User: How can a nanobody grip a site that mixes greasy helix and strand side chains with charged residues and exposed backbone? The target is an OmpA-like domain-containing protein from Oscillatoriophycideae.

Target: MEQIENYAQGKKGYIVQIIGHTDGEQNNRFQVSNLDDRLEKVIGNDNINNLTPASNVDLGLMRALAVVKELEKNPRLKQLGLKFRAYSAAQLYLPSGEYARVECYPDQTRRRIEIRFSPPAEKQ

Starting nanobody: EVQLVESGGGLVQAGGSLRLSCVASGILSDNDVLAWYRQPPGNERDWVATILGELILYADSVKGRFTVSRDNAKNTLYLQMNSLEPEDTATYYCWDAFDQIWGQGTLVTVSS

The predicted pose of the binder on its target:
């Protein structure tokens, strides 16, 4: 494994995309999401445990955001100039990158975090 | 339910070495975010190392002495600890980003 300091040299301002993937298992049909009311507050200082997911989109985003919040606590990562951003891919993609078919059962192979390093927009 | 189980802790003399294991009941991959933390007796949990996909970051206090490795076929994360010092005494935990869960911990005691 390569040390991130060596990889990050010359990459100040890069976006590290943290992408939450789920399987097709449906969430509790009677649970009500509160993400519309609370999500932006969690980006600030609110506790992520105050979020209640009701969909695979919600769950994927919450898992990614928990990772981002933990990484942002790390002063060494802040020192490298990397920015972390949370995304949800929900149940849309297989690990191969192909679109998943509609299947409503658990599949541990689809439940994962994906990491992508994206440079800042290039200057023309 | 995914679980993490740490093992390999014990009593060791200063200057010695230990290898910790963290076995996941789920699937590990080269795209995971994983971490080692430690909690010294009577203190808060401290960060030790983070695996970000195929990249690794160490806390300054352990860099050069501790090495993290991963065996995806065994769903296991390792922490090789060399040149141990009494201040490394702690319960060591692994953390998995996907389920946002902690293991039960394994105690490392480093004697003078």
């Amino acid at each position: 494994m390569e040390q991130i300091e060596n990889y990050a040299q010359g990459k100040k301002g890069y976006i590290v995309q943290i992408i939450g993937h789920t399987d097709g298992e449906q969430n509790n049909r009677f649970q009500v999401s509160n993400l519309d009311d609370r999500l932006e507050k969690v980006i600030g200082n609110d506790n992520i445990n105050n979020l209640t997911p009701a969909s695979n989109v919600d769950l994927g985003l919450m898992r990614a955001l928990a990772v981002v919040k933990e990484l942002e606590k790390n002063p060494r990562l802040k020192q490298l100039g990397l920015k972390f951003r949370a995304y949800s891919a929900a149940q849309l993609y297989l690990p191969s990158g192909e679109y998943a078919r509609v299947e409503c059962y658990p599949d541990q192979t689809r439940r994962r975090i994906e990491i992508r390093f994206s440079p800042p927009a290039e200057k023309q | 339910e995914v679980q993490l189980v740490e093992s390999g802790g014990g009593l060791v003399q200063a200057g010695g070495s230990l290898r910790l294991s963290c076995v996941a009941s789920g699937i590990l991959s080269d795209n995971d975010v994983l971490a080692w933390y430690r909690q010294p007796p009577g203190n808060e949990r401290d960060w030790v190392a983070t695996i970000l996909g195929e990249l690794i970051l160490y806390a300054d206090s352990v860099k050069g002495r501790f090495t993290v490795s991963r065996d995806n076929a065994k769903n296991t994360l390792y922490l090789q600890m060399n040149s141990l010092e009494p201040e490394d005494t702690a319960t060591y935990y692994c953390w998995d980003a996907f389920d946002q869960i902690w293991g039960q911990g394994t105690l490392v005691t480093v004697s003078s």

Model: It must bury hydrocarbon while giving nearby polar groups partners. All structures and outcomes here are model predictions, untested by experiment. Numbering is sequential along each chain, not an antibody scheme. Substitutions are always in the binder, and each candidate modifies the template, the best design so far.

User: Would N31->D/V33->P/E54->D/I56->P give a stronger or weaker binder?

Model: Far weaker, by prediction, with no reliable pose. Binder V33 packs against target V67 and I115, while binder E54 and I56 pair backbones with target E2 and I4. Proline lacks an amide hydrogen and could break that pairing, though no substitution is isolated.

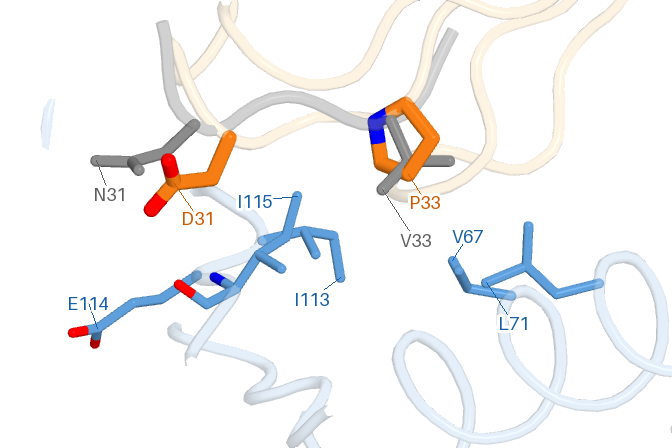
V33->P/N31->D on the template's pose near target V67 and I113 to I115, with old side chains gray, new ones orange and target residues blue. Here and below, any dashes link polar atoms that lie close in one sampled model; the text counts only contacts that most of the models share.

User: How does V33->A look for binding?

Model: Very poor; the model cannot place the binder confidently. Alanine probably reaches too little of target V67 and I115, which this template seems to need covered.

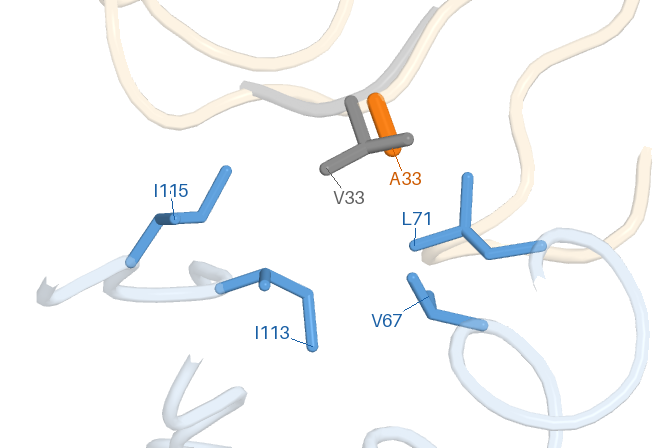
V33->A beside target V67 and I115.

User: Would G26->N/V33->I/L52->F/D99->N compromise the hold?

Model: Yes, severely in the prediction, leaving the pose uncertain. Larger side chains may crowd target I115, which binder V33 and L52 both touch, and asparagine cannot keep binder D99's salt bridge to target R63.

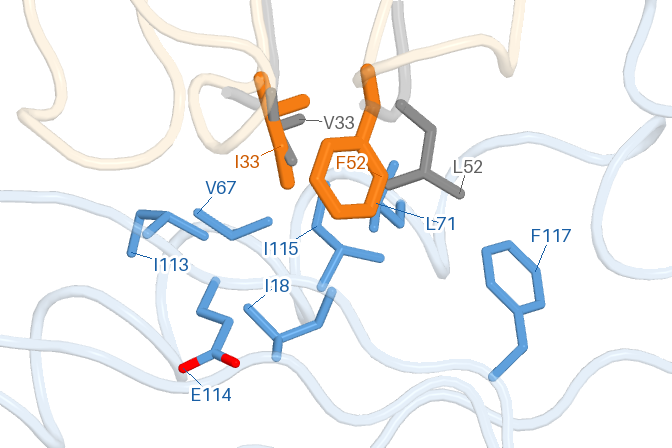
L52->F/V33->I on the template's pose near target V67, I115 and F117.

User: Would G26->W/F98->S/D99->N/Q100->D be preferred over the template?

Model: No, the template is predicted to bind far better, and no convincing pose emerges. In CDR3, binder F98 lies against target R63, R111 and R112. Removing both its ring and the neighboring negative charge plausibly undermines that patch.

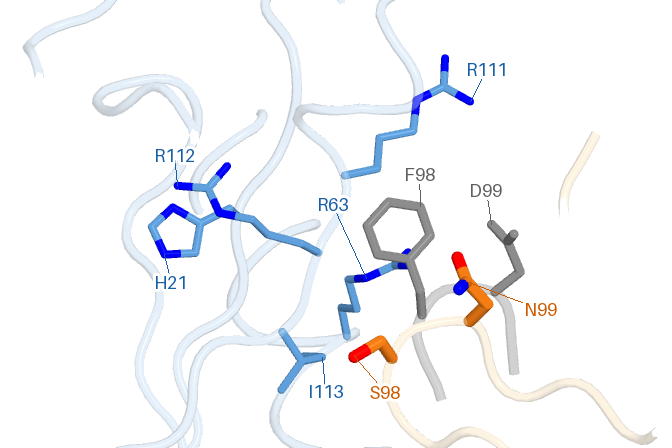
F98->S/D99->N near target R63, R111 and R112.

User: Is I27->T/V33->F/G53->E/F98->D stronger or weaker?

Model: Much weaker in the model, without a dependable pose. Binder I27 rests on target T109, and binder G53 grazes target I115. Added bulk at 33 and 53, or the lost ring at 98, could each contribute.

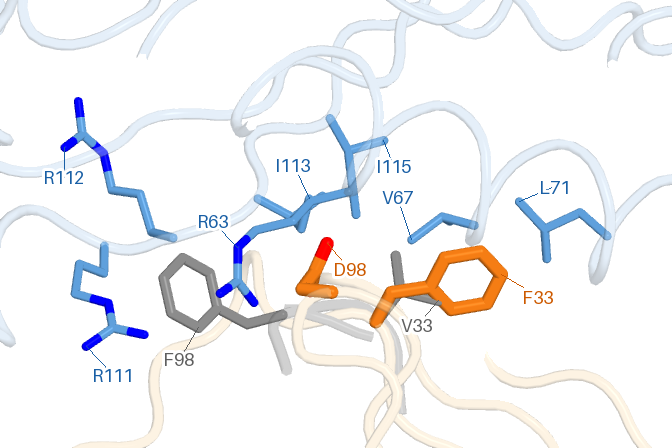
F98->D/V33->F on the template's pose near target R63, V67 and I115.

User: What is the outlook for G53->R/L55->Y/L57->Y/A97->I?

Model: Promising: predicted binding improves, and this becomes the template. The pose shifts, and binder R53 hydrogen-bonds to target I113's backbone. Binder Y55 keeps target I4 and Y7 and adds I115, while binder Y57 turns from target E5, R76 and L77 toward L71 and N74. Binder I97 extends from target V67 to A66 and E70. Fuller coverage of the hydrophobic face may explain the shared gain. Binder V33 no longer touches target I115.

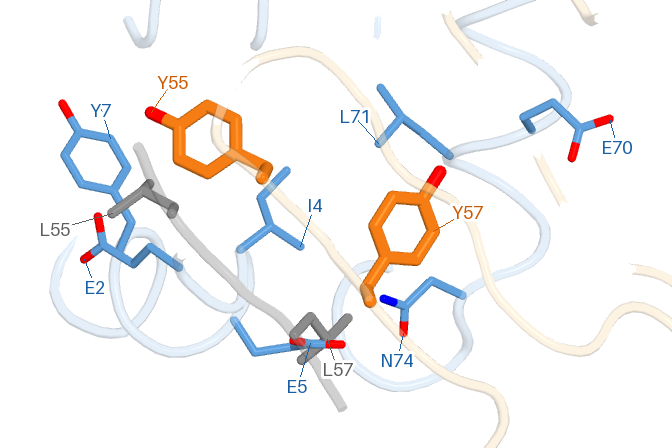
L57->Y/L55->Y near target I4, Y7, L71 and N74.

User: Might L52->Y/I56->Y/Y58->E/D99->L loosen the grip?

Model: Yes, drastically, the model suggests, finding no trustworthy pose. Binder L52 now sits among target V67, L71 and I115, where tyrosine may not fit. Leucine also forfeits binder D99's salt bridge, now to target R111.

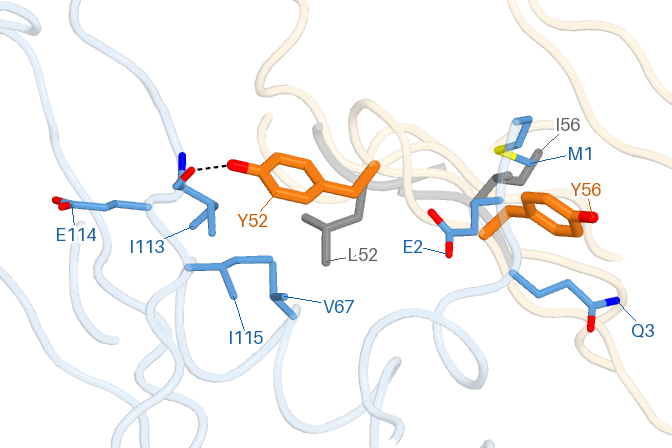
I56->Y/L52->Y near target M1, E2, V67 and I115.

User: Would Y58->N be favored over the template?

Model: Yes, it is predicted to bind better and is carried forward. Either residue hydrogen-bonds to target R76 through its own backbone, and binder I56 regains contact with target Q3. These contacts hardly explain the gain.

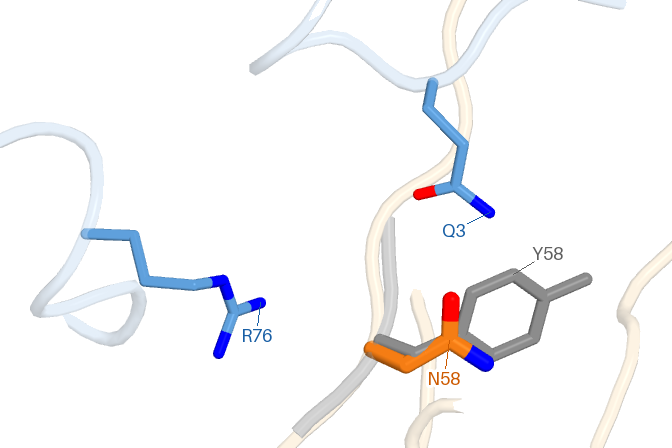
Y58->N beside target Q3 and R76.

User: Does N31->G make a stronger or weaker binder?

Model: Weaker, as modelled. Binder N31, in CDR1, bonds to target T109's backbone and packs against R112. Glycine instead pairs backbones with target I113, a trade that apparently does not pay in this template.

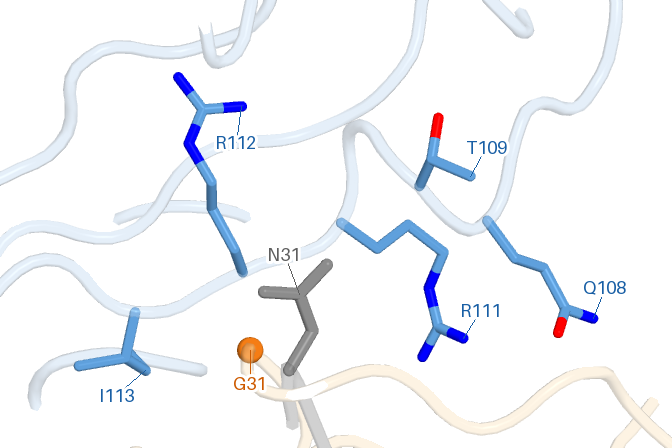
N31->G near target T109, R112 and I113.

User: How does D32->S/R53->S/Y55->L/F98->L look?

Model: Poor; computed binding deteriorates sharply. Binder S53 loses the bond to target I113, binder L55 keeps target I4 but drops Y7 and I115, and binder L98 drops target R112. Thinner coverage of the strand is a likely cause.

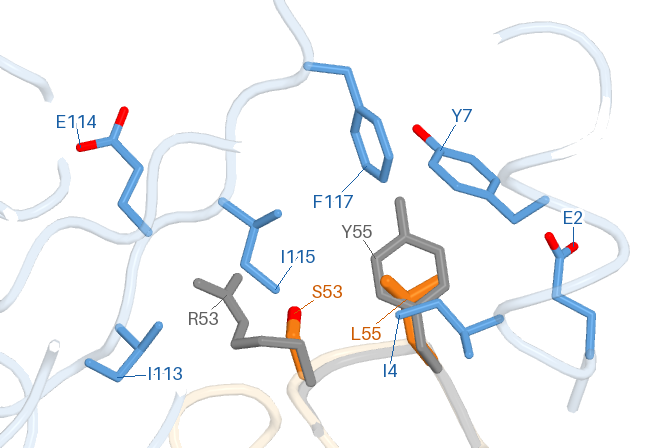
Y55->L/R53->S near target I4, Y7, I113 and I115.

User: Would L52->I/Y57->L/N58->Y/F98->L compromise the hold?

Model: Unlikely; the predicted hold stays about the same, and the template stands. Binder I52 keeps only target V67, and binder L57 preserves the packing but loses tyrosine's bond to target E70's backbone. New hydrogen bonds from binder W47 and T50 to target E70 may compensate.

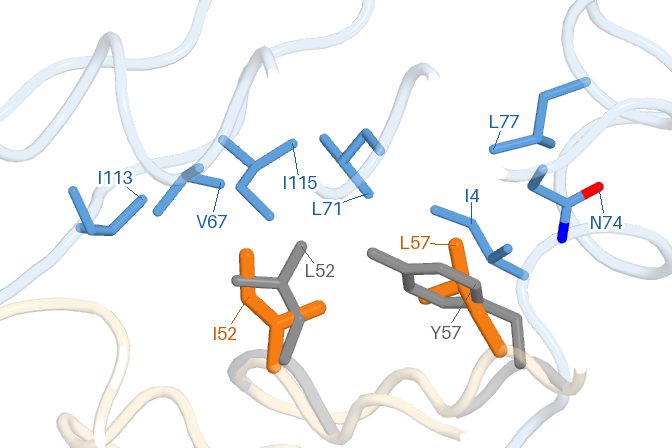
Y57->L/L52->I near target I4, V67 and L71.

User: Would F98->K be preferable for engaging the target?

Model: No, the template is expected to bind far better, and the pose becomes unreliable. Binder F98 packs against target R63, R112 and I113, so lysine probably meets repulsion from the arginines while offering less hydrophobic surface.

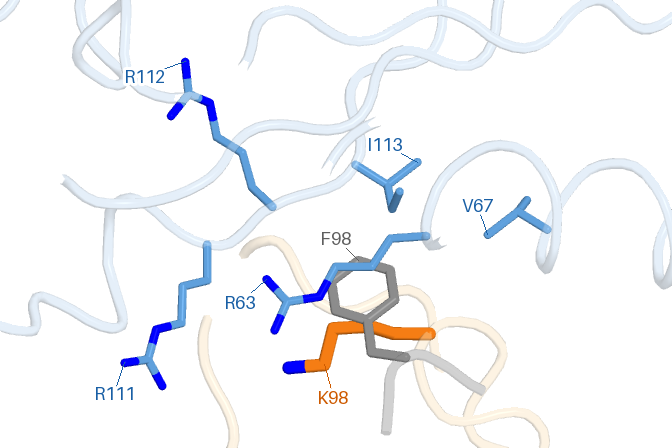
F98->K near target R63, R112 and I113.

User: Stronger or weaker with Y57->K?

Model: Far weaker by prediction, with no settled pose. Binder Y57 covers target I4, L71 and N74. Leucine can pack there too, suggesting that the trouble is burying a charge.

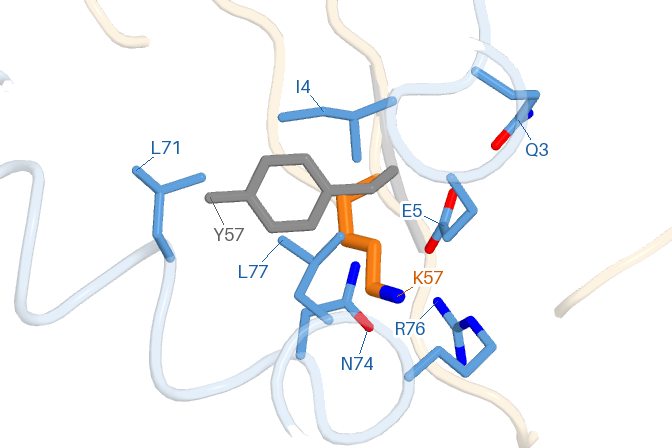
Y57->K on the template's pose near target I4, L71 and N74.

User: How does binding look with L52->R?

Model: Much poorer in the model, which finds no credible placement. Target V67, L71 and I115 surround binder L52 with hydrocarbon, probably leaving arginine's charge without a partner.

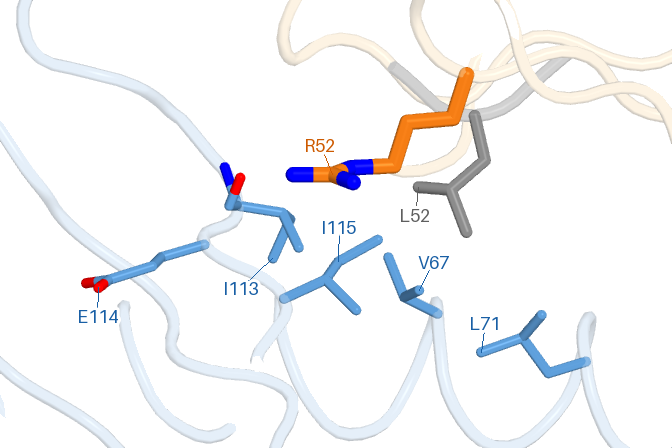
L52->R on the template's pose near target V67, L71 and I115.

User: Is N58->L likely to weaken the hold?

Model: Yes, the predicted hold weakens. The backbone bond to target R76 survives, but binder framework residue W47 loses target K73 and N74. Position 58 may therefore act indirectly.

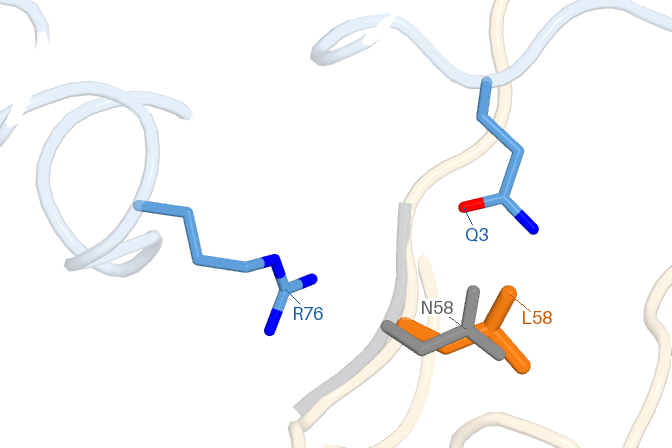
N58->L beside target Q3 and R76.

User: Would T50->W/R53->A/I56->L/F98->V be chosen over the template?

Model: No, the template binds better in the model. Binder W50 gains packing on target E70 and L71, and binder L56 keeps the backbone pairing. However, binder A53 trades the bond to target I113 for contact with I115, binder V98 loses target R112, and the framework releases target K73. These losses may outweigh the added packing.

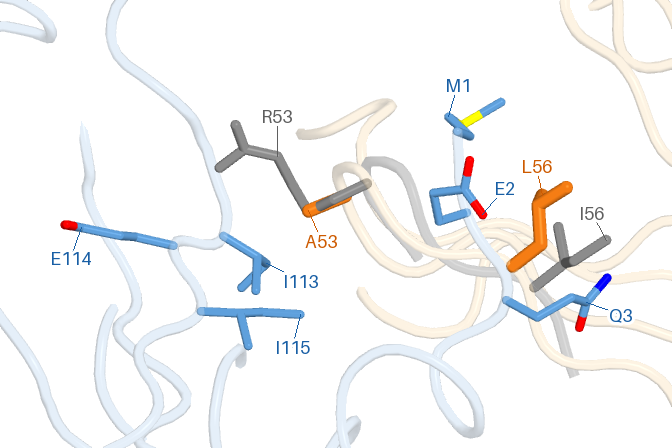
I56->L/R53->A near target M1 to Q3 and I113 to I115.

User: Would you call L52->I/I56->T/Y57->F/Q100->H stronger or weaker?

Model: Weaker, as computed. Binder T56 and H100 gain hydrogen bonds to target Q3 and N49. But binder I52 misses target I115, and both binder F57, lacking a hydroxyl, and binder Y37 lose bonds to target E70. New polar contacts seemingly fail to cover the losses.

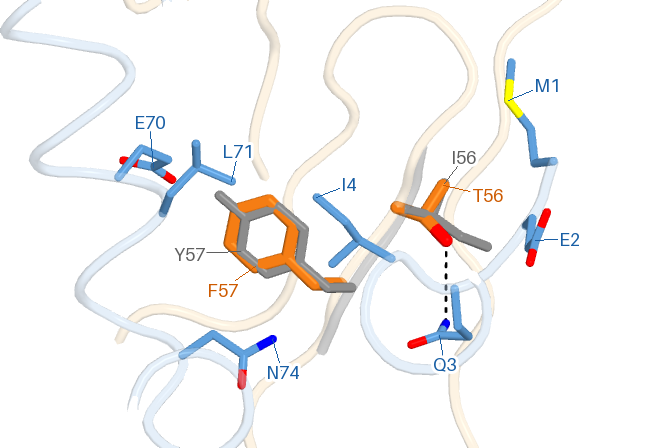
Y57->F/I56->T near target Q3, I4, E70 and L71.

User: What are the prospects for D32->I/L52->I/Y55->P/F98->R?

Model: Very poor: predicted binding collapses, and no pose is convincing. Proline removes binder Y55's ring from target I4, Y7 and I115, and arginine at 98 would face the target's arginines, as lysine would. Either could be responsible.

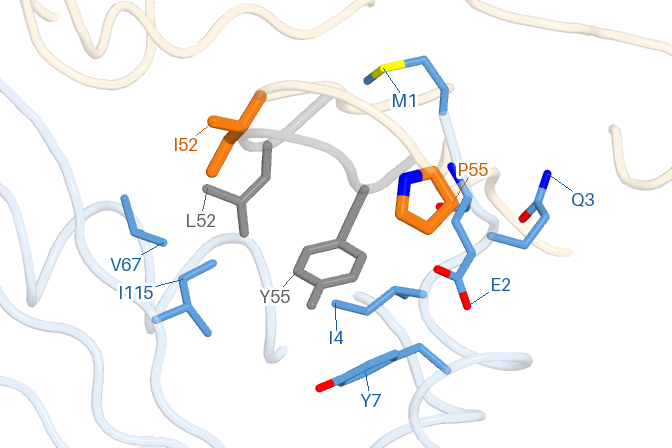
Y55->P/L52->I on the template's pose near target I4, Y7 and I115.

User: Would N31->G/V33->A/L52->I/F98->L compromise the hold?

Model: Unlikely; the hold is predicted to tighten, making this the template. Binder G31 pairs backbones with target I113, and binder A33 only grazes target V67. Binder I52 keeps target V67 and L71, leaving I115 to binder R53 and Y55, while binder L98 adds target R111. Smaller side chains may let the loops settle against the strand together. N31->G and V33->A each hurt alone in earlier templates, so context evidently matters, and none earns individual credit.

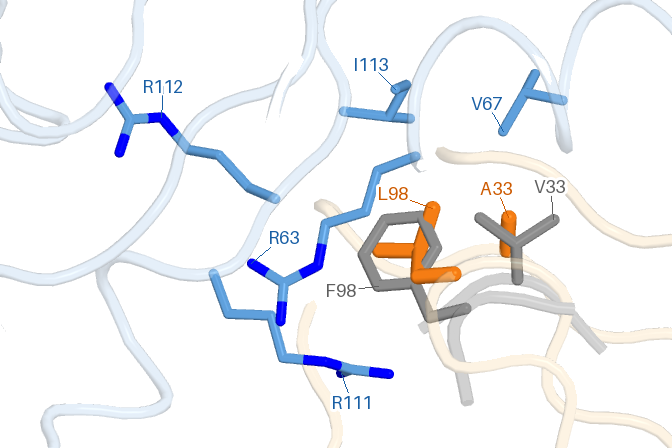
F98->L/V33->A near target R63, V67 and R111 to I113.

User: Which design is best overall, and what does this target want?

Model: That last candidate, predicted to bind far better than the start, with a confidently modelled interface. It carries N31->G/V33->A/L52->I/G53->R/L55->Y/L57->Y/Y58->N/A97->I/F98->L.

Final nanobody: EVQLVESGGGLVQAGGSLRLSCVASGILSDGDALAWYRQPPGNERDWVATIIREYIYNADSVKGRFTVSRDNAKNTLYLQMNSLEPEDTATYYCWDILDQIWGQGTLVTVSS

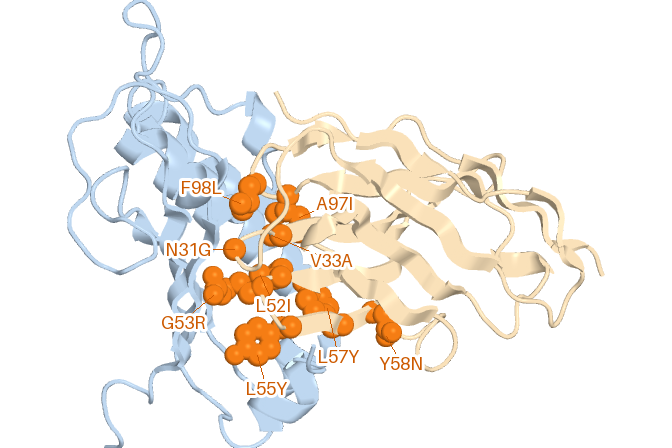
The final complex, with the target pale blue, the binder pale orange and side chains differing from the start as orange spheres.

The predictions favor a hydrophobic center: aliphatic residues at binder 52 and 97 over target V67, and tyrosines at binder 55 and 57 over target I4, Y7, L71 and I115. They favor backbone pairing from binder 54 and 56 to target E2 and I4, with binder R53 and, in the right company, G31 bonding to target I113's backbone.

Around that center, they favor asparagine at binder 58, hydrogen bonds from binder Y37 to target E70 and K73, and leucine or phenylalanine at binder 98, with binder D32, D96 and D99 balancing the target's arginine patch at R63 and R111. They disfavor positive charge at binder 52, 57 or 98 and, less certainly, proline in the paired CDR2 stretch. Shrinking binder 31 or 33 is favored only alongside other substitutions.